Designing a small binder for a polymerase nucleotidyl transferase domain-containing protein

The target, from Armatimonadota, possibly one domain of a larger protein: MTSDSLLQRFVQEVLPVICERLQPERVILFGSRARGEARCGSDLDVIVVAQAFADVPFLQRMPMMLRLARFPRHIDYLCYTPAEFEQAIQTSTLVNAAVREGRVLYPDSEEQAKPLSAATSTQV

The starting binder, a 70-residue miniprotein: NSPKEAEDALKERFKNLHKRVEKLVGRSPEARKLYDRAKPIVDKIEKGEPIDEQLFMPLFFEMKDLLSRQ

In silico complex, binder last:
Amino acid sequence: MTSDSLLQRFVQEVLPVICERLQPERVILFGSRARGEARCGSDLDVIVVAQAFADVPFLQRMPMMLRLARFPRHIDYLCYTPAEFEQAIQTSTLVNAAVREGRVLYPDSEEQAKPLSAATSTQV
Amino acid sequence: NSPKEAEDALKERFKNLHKRVEKLVGRSPEARKLYDRAKPIVDKIEKGEPIDEQLFMPLFFEMKDLLSRQ
Repeated sequence: MTSDSLLQRFVQEVLPVICERLQPERVILFGSRARGEARCGSDLDVIVVAQAFADVPFLQRMPMMLRLARFPRHIDYLCYTPAEFEQAIQTSTLVNAAVREGRVLYPDSEEQAKPLSAATSTQV
Repeated sequence: NSPKEAEDALKERFKNLHKRVEKLVGRSPEARKLYDRAKPIVDKIEKGEPIDEQLFMPLFFEMKDLLSRQ
């Protein structure tokens, strides 16, 4: 389901709440949806990288995330601090694959790369 | 639910995934390796002992991923 309406709802409704509450460095879609293999009704698998997790025990992070926003489908969150994420990339084939093959939902690089119309580029 | 109930629910999901992966070990070297890597965590869960939570979560998702590809 490559034109995934459930993913679009997540990006529109949940992702802004995550960004406001946690100020993450990165949010990555991975798993079957990122590979285009999702069945109708499949869960979302999402990595969240945020320093805010430093004081939260690992197994409490997914429940914390699930309480941030209501969503009509279950989301499985894999949550790291930035330092934990860098180590997990080196030690976990799953996390390494998620970085290489996943879909980065935040930051949106298109927004950062888009030149403003008011840009003062006056080069001659 | 309480913090402990939320953890127990995750641990039960982990054990269930491990049992489902077990059904694949006879015909999938990948499943055998993953089953063996997760077994020490399952053993600690069953004994009520502390687990390596940083190993727990990636293995949880690895088992989900393997099963989704079957």

The site on the target combines hydrophobic residues (Phe30, Phe58, Leu59, Met62, Pro63, Tyr77, Leu78, Leu94) with the acidic Asp43, Asp45 and Asp76 and the nearby His74 and Arg35. The binder meets it mainly with its first and third helices.

All structures and binding effects here are computed rather than measured. Each trial makes one change to the baseline, the best design so far.

Q: Binder Arg13, in the first helix, hydrogen-bonds to the target's His74 and forms a salt bridge with its Asp76. Which word fits predicted binding after Arg13 to Ser: stronger or weaker?

A: Weaker, by a wide margin. Serine makes no steady contact with the target, probably because it lacks both the reach and the positive charge that suit this acidic area. Arg13 stays.

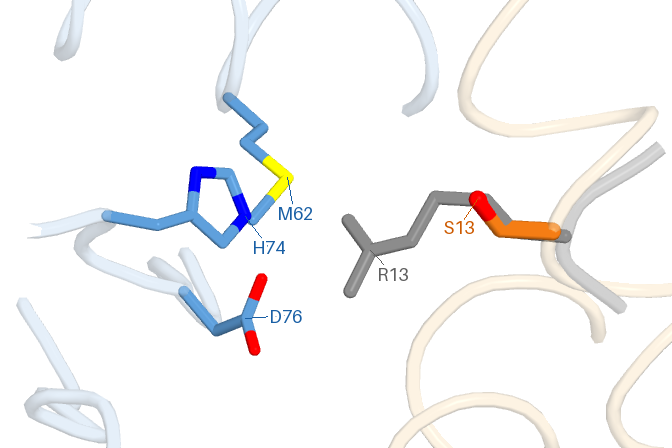
Arg13 to Ser near the target's Met62, His74 and Asp76, with the old side chain in gray, the new in orange and target residues in blue. Here and below, any dashes link polar atoms that lie close in one sampled model; only those that persist from model to model count as bonds in the text.

Q: Binder Lys64, in the third helix, forms salt bridges with the target's Asp45 and Asp76. Is modelled binding tighter or looser after Lys64 to Ala?

A: Much looser. Alanine has no lasting contact with the target, and the aspartates lose a positive partner, which likely explains the drop. Lys64 is kept.

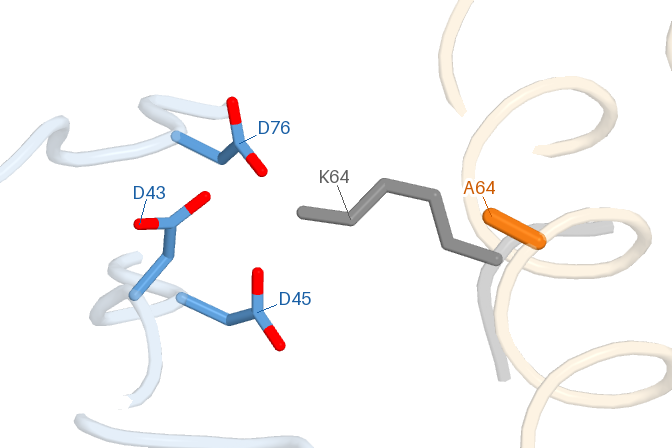
Lys64 to Ala beside the target's Asp43, Asp45 and Asp76.

Q: Asn1, at the binder's tip, has no steady contact with the target. How does Asn1 to Gln affect predicted recognition?

A: Recognition improves, and Gln1 enters the baseline. Glutamine makes no steady contact either. Elsewhere, binder Lys64 now packs against the target's Asp76, while binder Glu53 loses a hydrogen bond to the backbone of the target's Phe58. These shifts do not clearly explain the gain.

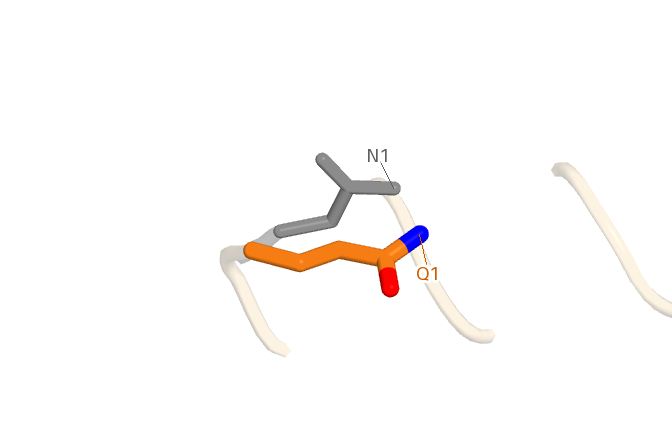
Asn1 to Gln, with no target residue close enough to draw.

Q: Binder Phe56, in the third helix, rests against the target's Leu59. Is binding predicted to be stronger or weaker with Phe56 to Trp?

A: Far weaker, so the change is dropped. Tryptophan still touches Leu59, and binder Gln54 even gains a hydrogen bond to the target's Glu84. The contacts do not account for the loss, though the larger ring system may be hard to accommodate.

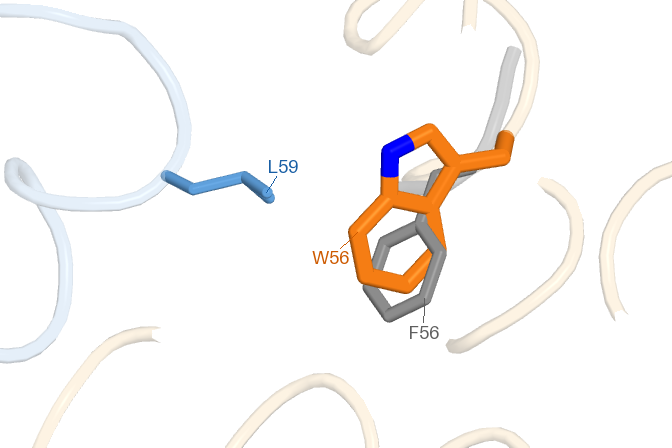
Phe56 to Trp next to the target's Leu59.

Q: Is modelled binding tighter or looser after Phe56 to Met, at the same spot against the target's Leu59?

A: Tighter, and Met56 joins Gln1 in the baseline. Methionine keeps the contact, and binder Glu53 gains a hydrogen bond to the backbone of Leu59. A slim, flexible hydrophobic chain may fit around the leucine more easily than a rigid ring.

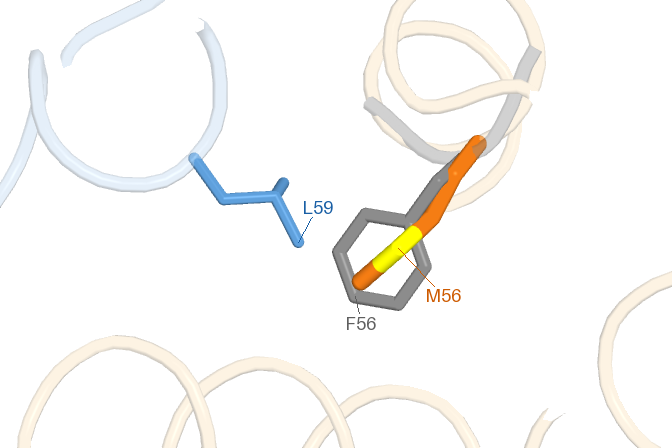
Phe56 to Met next to the target's Leu59.

Q: In this baseline, binder Lys11 in the first helix also lies against the target's Leu59. What does Lys11 to Gly do to predicted recognition?

A: Recognition suffers, and Lys11 stays. Glycine loses the contact, although binder Pro58 now touches the target's Leu94. The carbon portion of lysine probably helps cover Leu59, and glycine also tends to destabilize helices.

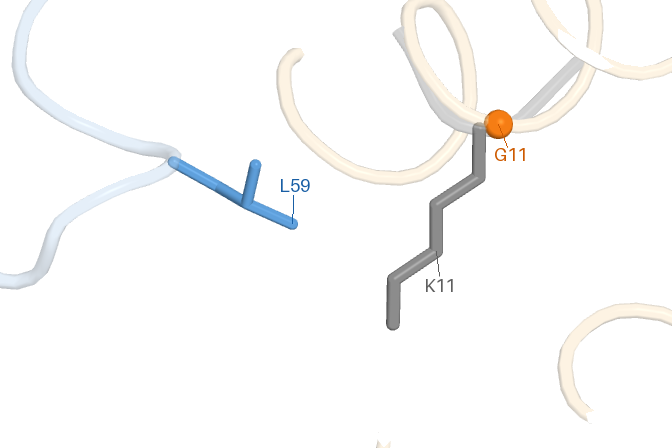
Lys11 to Gly near the target's Leu59.

Q: Binder Lys64 now forms salt bridges with the target's Asp43, Asp45 and Asp76, and packs against Asp76. Stronger or weaker predicted binding with Lys64 to Glu?

A: Weaker, so lysine remains. Glutamate places a negative charge close to Asp76, the salt bridges vanish, and binder Glu53 loses its hydrogen bond to the backbone of the target's Leu59. Together with the alanine result, this suggests that the site wants a positive charge here.

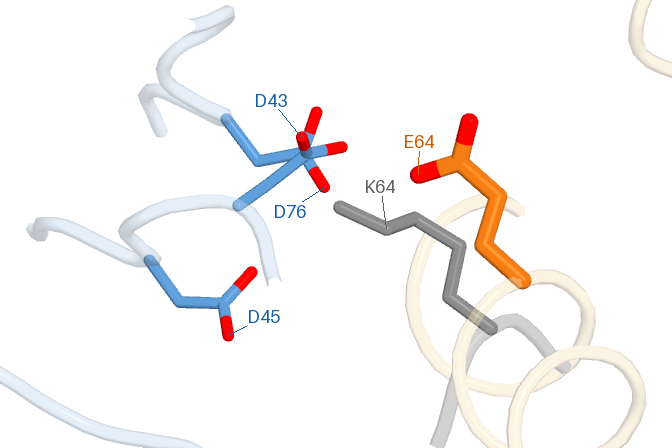
Lys64 to Glu beside the target's Asp43, Asp45 and Asp76.

Q: Binder Glu62, in the third helix, leans on the target's Leu94. Does Glu62 to Leu make modelled binding tighter or looser?

A: Neither, really, and the baseline keeps Glu62. Leucine touches Leu94 too, as does binder Pro58 in this variant. Pairing two leucines might seem attractive, but the carbon atoms of glutamate may already supply what this contact needs.

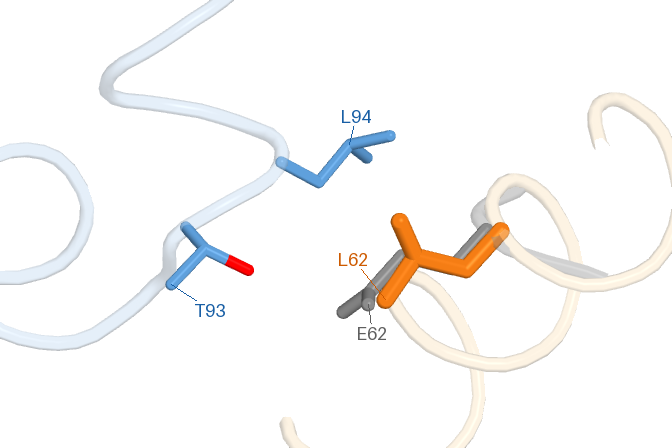
Glu62 to Leu near the target's Thr93 and Leu94.

Q: Binder Leu10, in the first helix, packs against the target's Met62. What effect does Leu10 to Ser have on predicted recognition?

A: Recognition declines, and Leu10 is retained. Serine loses Met62 and only grazes the target's Leu59, while binder Pro58 picks up a contact with the target's Leu94. A small polar side chain probably leaves this hydrophobic surface poorly covered.

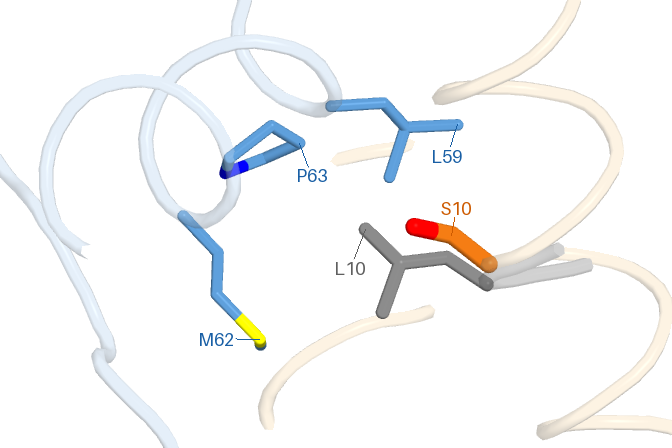
Leu10 to Ser near the target's Leu59, Met62 and Pro63.

Q: Binder Met56 sits against the target's Leu59. Which describes predicted binding after Met56 to Tyr: stronger or weaker?

A: Much weaker, so Met56 stays. Tyrosine still touches Leu59, but binder Met57 no longer does, and binder Glu53 loses its hydrogen bond to that residue's backbone. Methionine has outperformed phenylalanine and tyrosine, and tryptophan fell well below phenylalanine, suggesting limited room for rings.

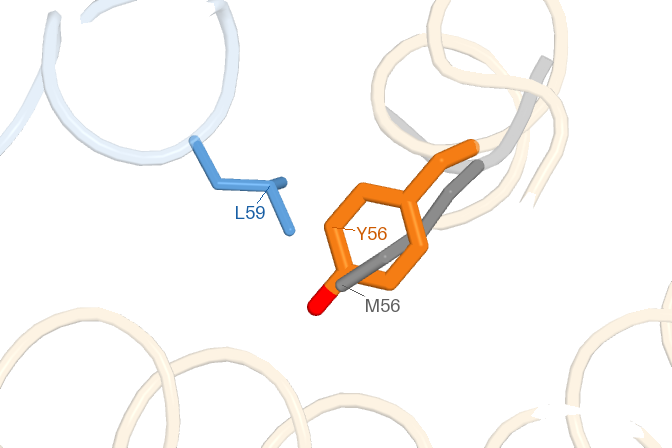
Met56 to Tyr next to the target's Leu59.

Q: Binder Ala6, in the first helix, touches the target's Pro63. Tighter or looser modelled binding after Ala6 to Ser?

A: About the same, and Ala6 stays in the baseline. Serine preserves the contact with Pro63. It is nearly as small as alanine, and its hydroxyl appears to be tolerated without adding anything.

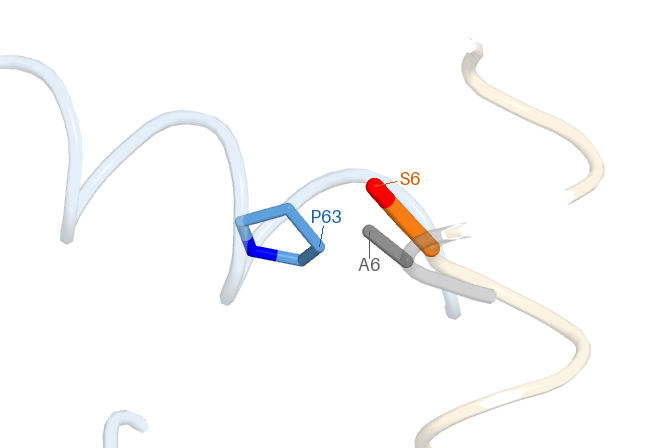
Ala6 to Ser next to the target's Pro63.

Q: Binder Glu53, in the third helix, packs against the target's Phe58 and Leu59 and hydrogen-bonds to the backbone of Leu59. How is Glu53 to Met predicted to affect recognition?

A: Recognition suffers badly, and the change is discarded. Methionine touches only Leu59, without the hydrogen bond, and binder Met56 and Met57 both lose their contact with that leucine. A long hydrophobic chain here may upset the packing of its neighbors.

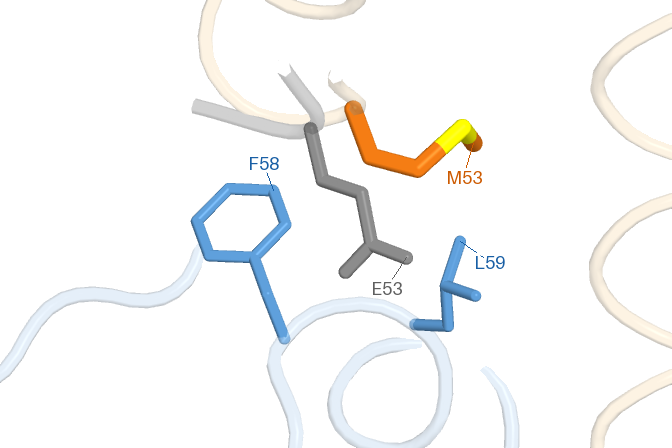
Glu53 to Met near the target's Phe58 and Leu59.

Q: Binder Phe61, in the third helix, nestles among the target's Phe30, Asp45, Met62, Asp76, Tyr77, Leu78 and Leu94. Is predicted binding stronger or weaker with Phe61 to Tyr?

A: Far weaker, and Phe61 stays. Tyrosine hydrogen-bonds to the backbone of Tyr77 but packs only against Asp76, Tyr77 and Leu78. The salt bridges from binder Arg13 to the target's Asp76 and from binder Lys64 to the target's Asp45 also disappear. The added hydroxyl seems to shift the ring in a snug pocket, disturbing the charge pairs around it.

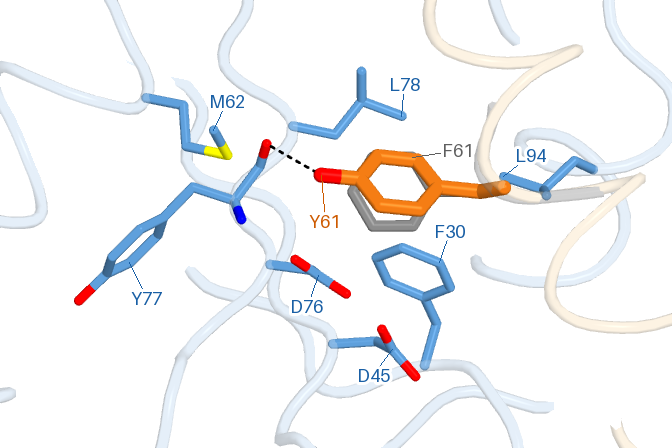
Phe61 to Tyr among the target's Phe30, Asp45, Met62, Asp76, Tyr77, Leu78 and Leu94.

Q: Binder Glu53 has its packing on the target's Phe58 and Leu59 and its hydrogen bond to the Leu59 backbone. Is modelled binding tighter or looser after Glu53 to Ala?

A: Neither, really, so Glu53 remains. Alanine touches both residues but lacks the hydrogen bond. That bond and the negative charge therefore look dispensable, which points to disturbed packing as the likelier trouble with methionine.

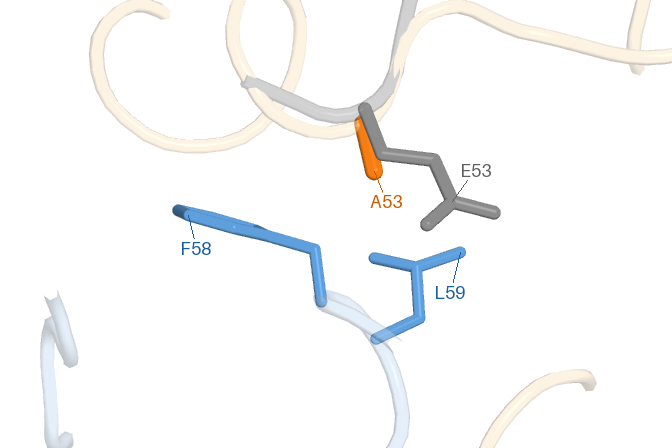
Glu53 to Ala near the target's Phe58 and Leu59.

Q: Binder Phe61 fills the largely hydrophobic pocket beside the target's Asp45 and Asp76. What happens to predicted recognition with Phe61 to Arg?

A: Recognition falls sharply, and phenylalanine is kept. The variant has no reliably predicted position on the target, so its contacts cannot be read. Despite the nearby aspartates, the pocket probably needs a nonpolar ring, as the tyrosine result also suggests.

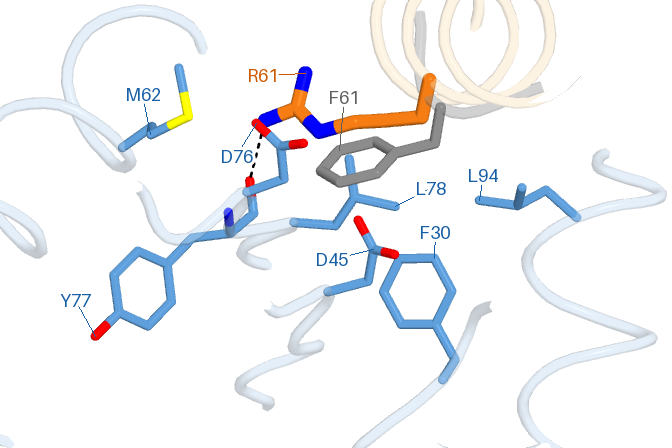
Phe61 to Arg with the target's Phe30, Asp45, Met62, Asp76, Tyr77, Leu78 and Leu94.

Q: Stronger or weaker predicted binding with Glu53 to Tyr, where the binder's glutamate meets the target's Phe58 and Leu59?

A: Much weaker, and Glu53 stays. Tyrosine touches both residues without the hydrogen bond, but binder Met56 and Met57 lose the target's Leu59, and binder Leu10 loses the target's Met62. Like methionine, it may hold neighboring residues off the surface, which alanine is too small to do.

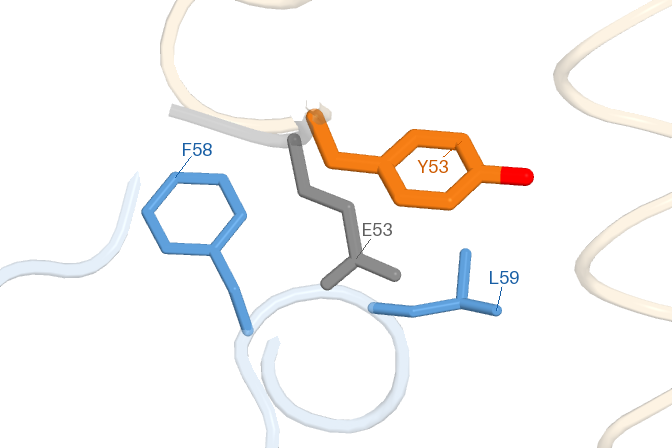
Glu53 to Tyr near the target's Phe58 and Leu59.

The best design overall carries Asn1 to Gln and Phe56 to Met. Its interface is confidently modelled, and it is predicted to bind far better than the starting binder.

Its sequence: QSPKEAEDALKERFKNLHKRVEKLVGRSPEARKLYDRAKPIVDKIEKGEPIDEQLMMPLFFEMKDLLSRQ

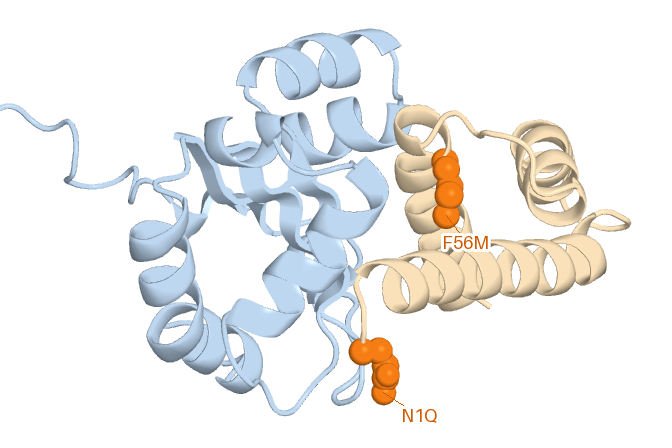
The final complex, with the target in pale blue, the binder in pale orange and the side chains that differ from the start as orange spheres.

For this target, the predictions favor phenylalanine at binder position 61, in the pocket lined by the target's Phe30, Met62, Tyr77, Leu78 and Leu94. They also favor long, positively charged side chains nearby: binder Arg13 for the target's His74 and Asp76, and binder Lys64 for its Asp43, Asp45 and Asp76.

Around the target's Phe58, Leu59 and Met62, fit appears to matter more than bulk. The binder does best with flexible methionine at 56, leucine at 10, lysine at 11 and glutamate or alanine at 53. Binder positions 6 and 62 tolerate the alternatives tried, and glutamine at 1 is favored for no clear reason.

The predictions argue against tyrosine or arginine at binder position 61, losing the positive charge at 13 or 64, large rings at 56, large hydrophobic side chains at 53, and trimming 10 or 11. A new hydrogen bond is no guarantee of a gain, especially when the surrounding packing is lost.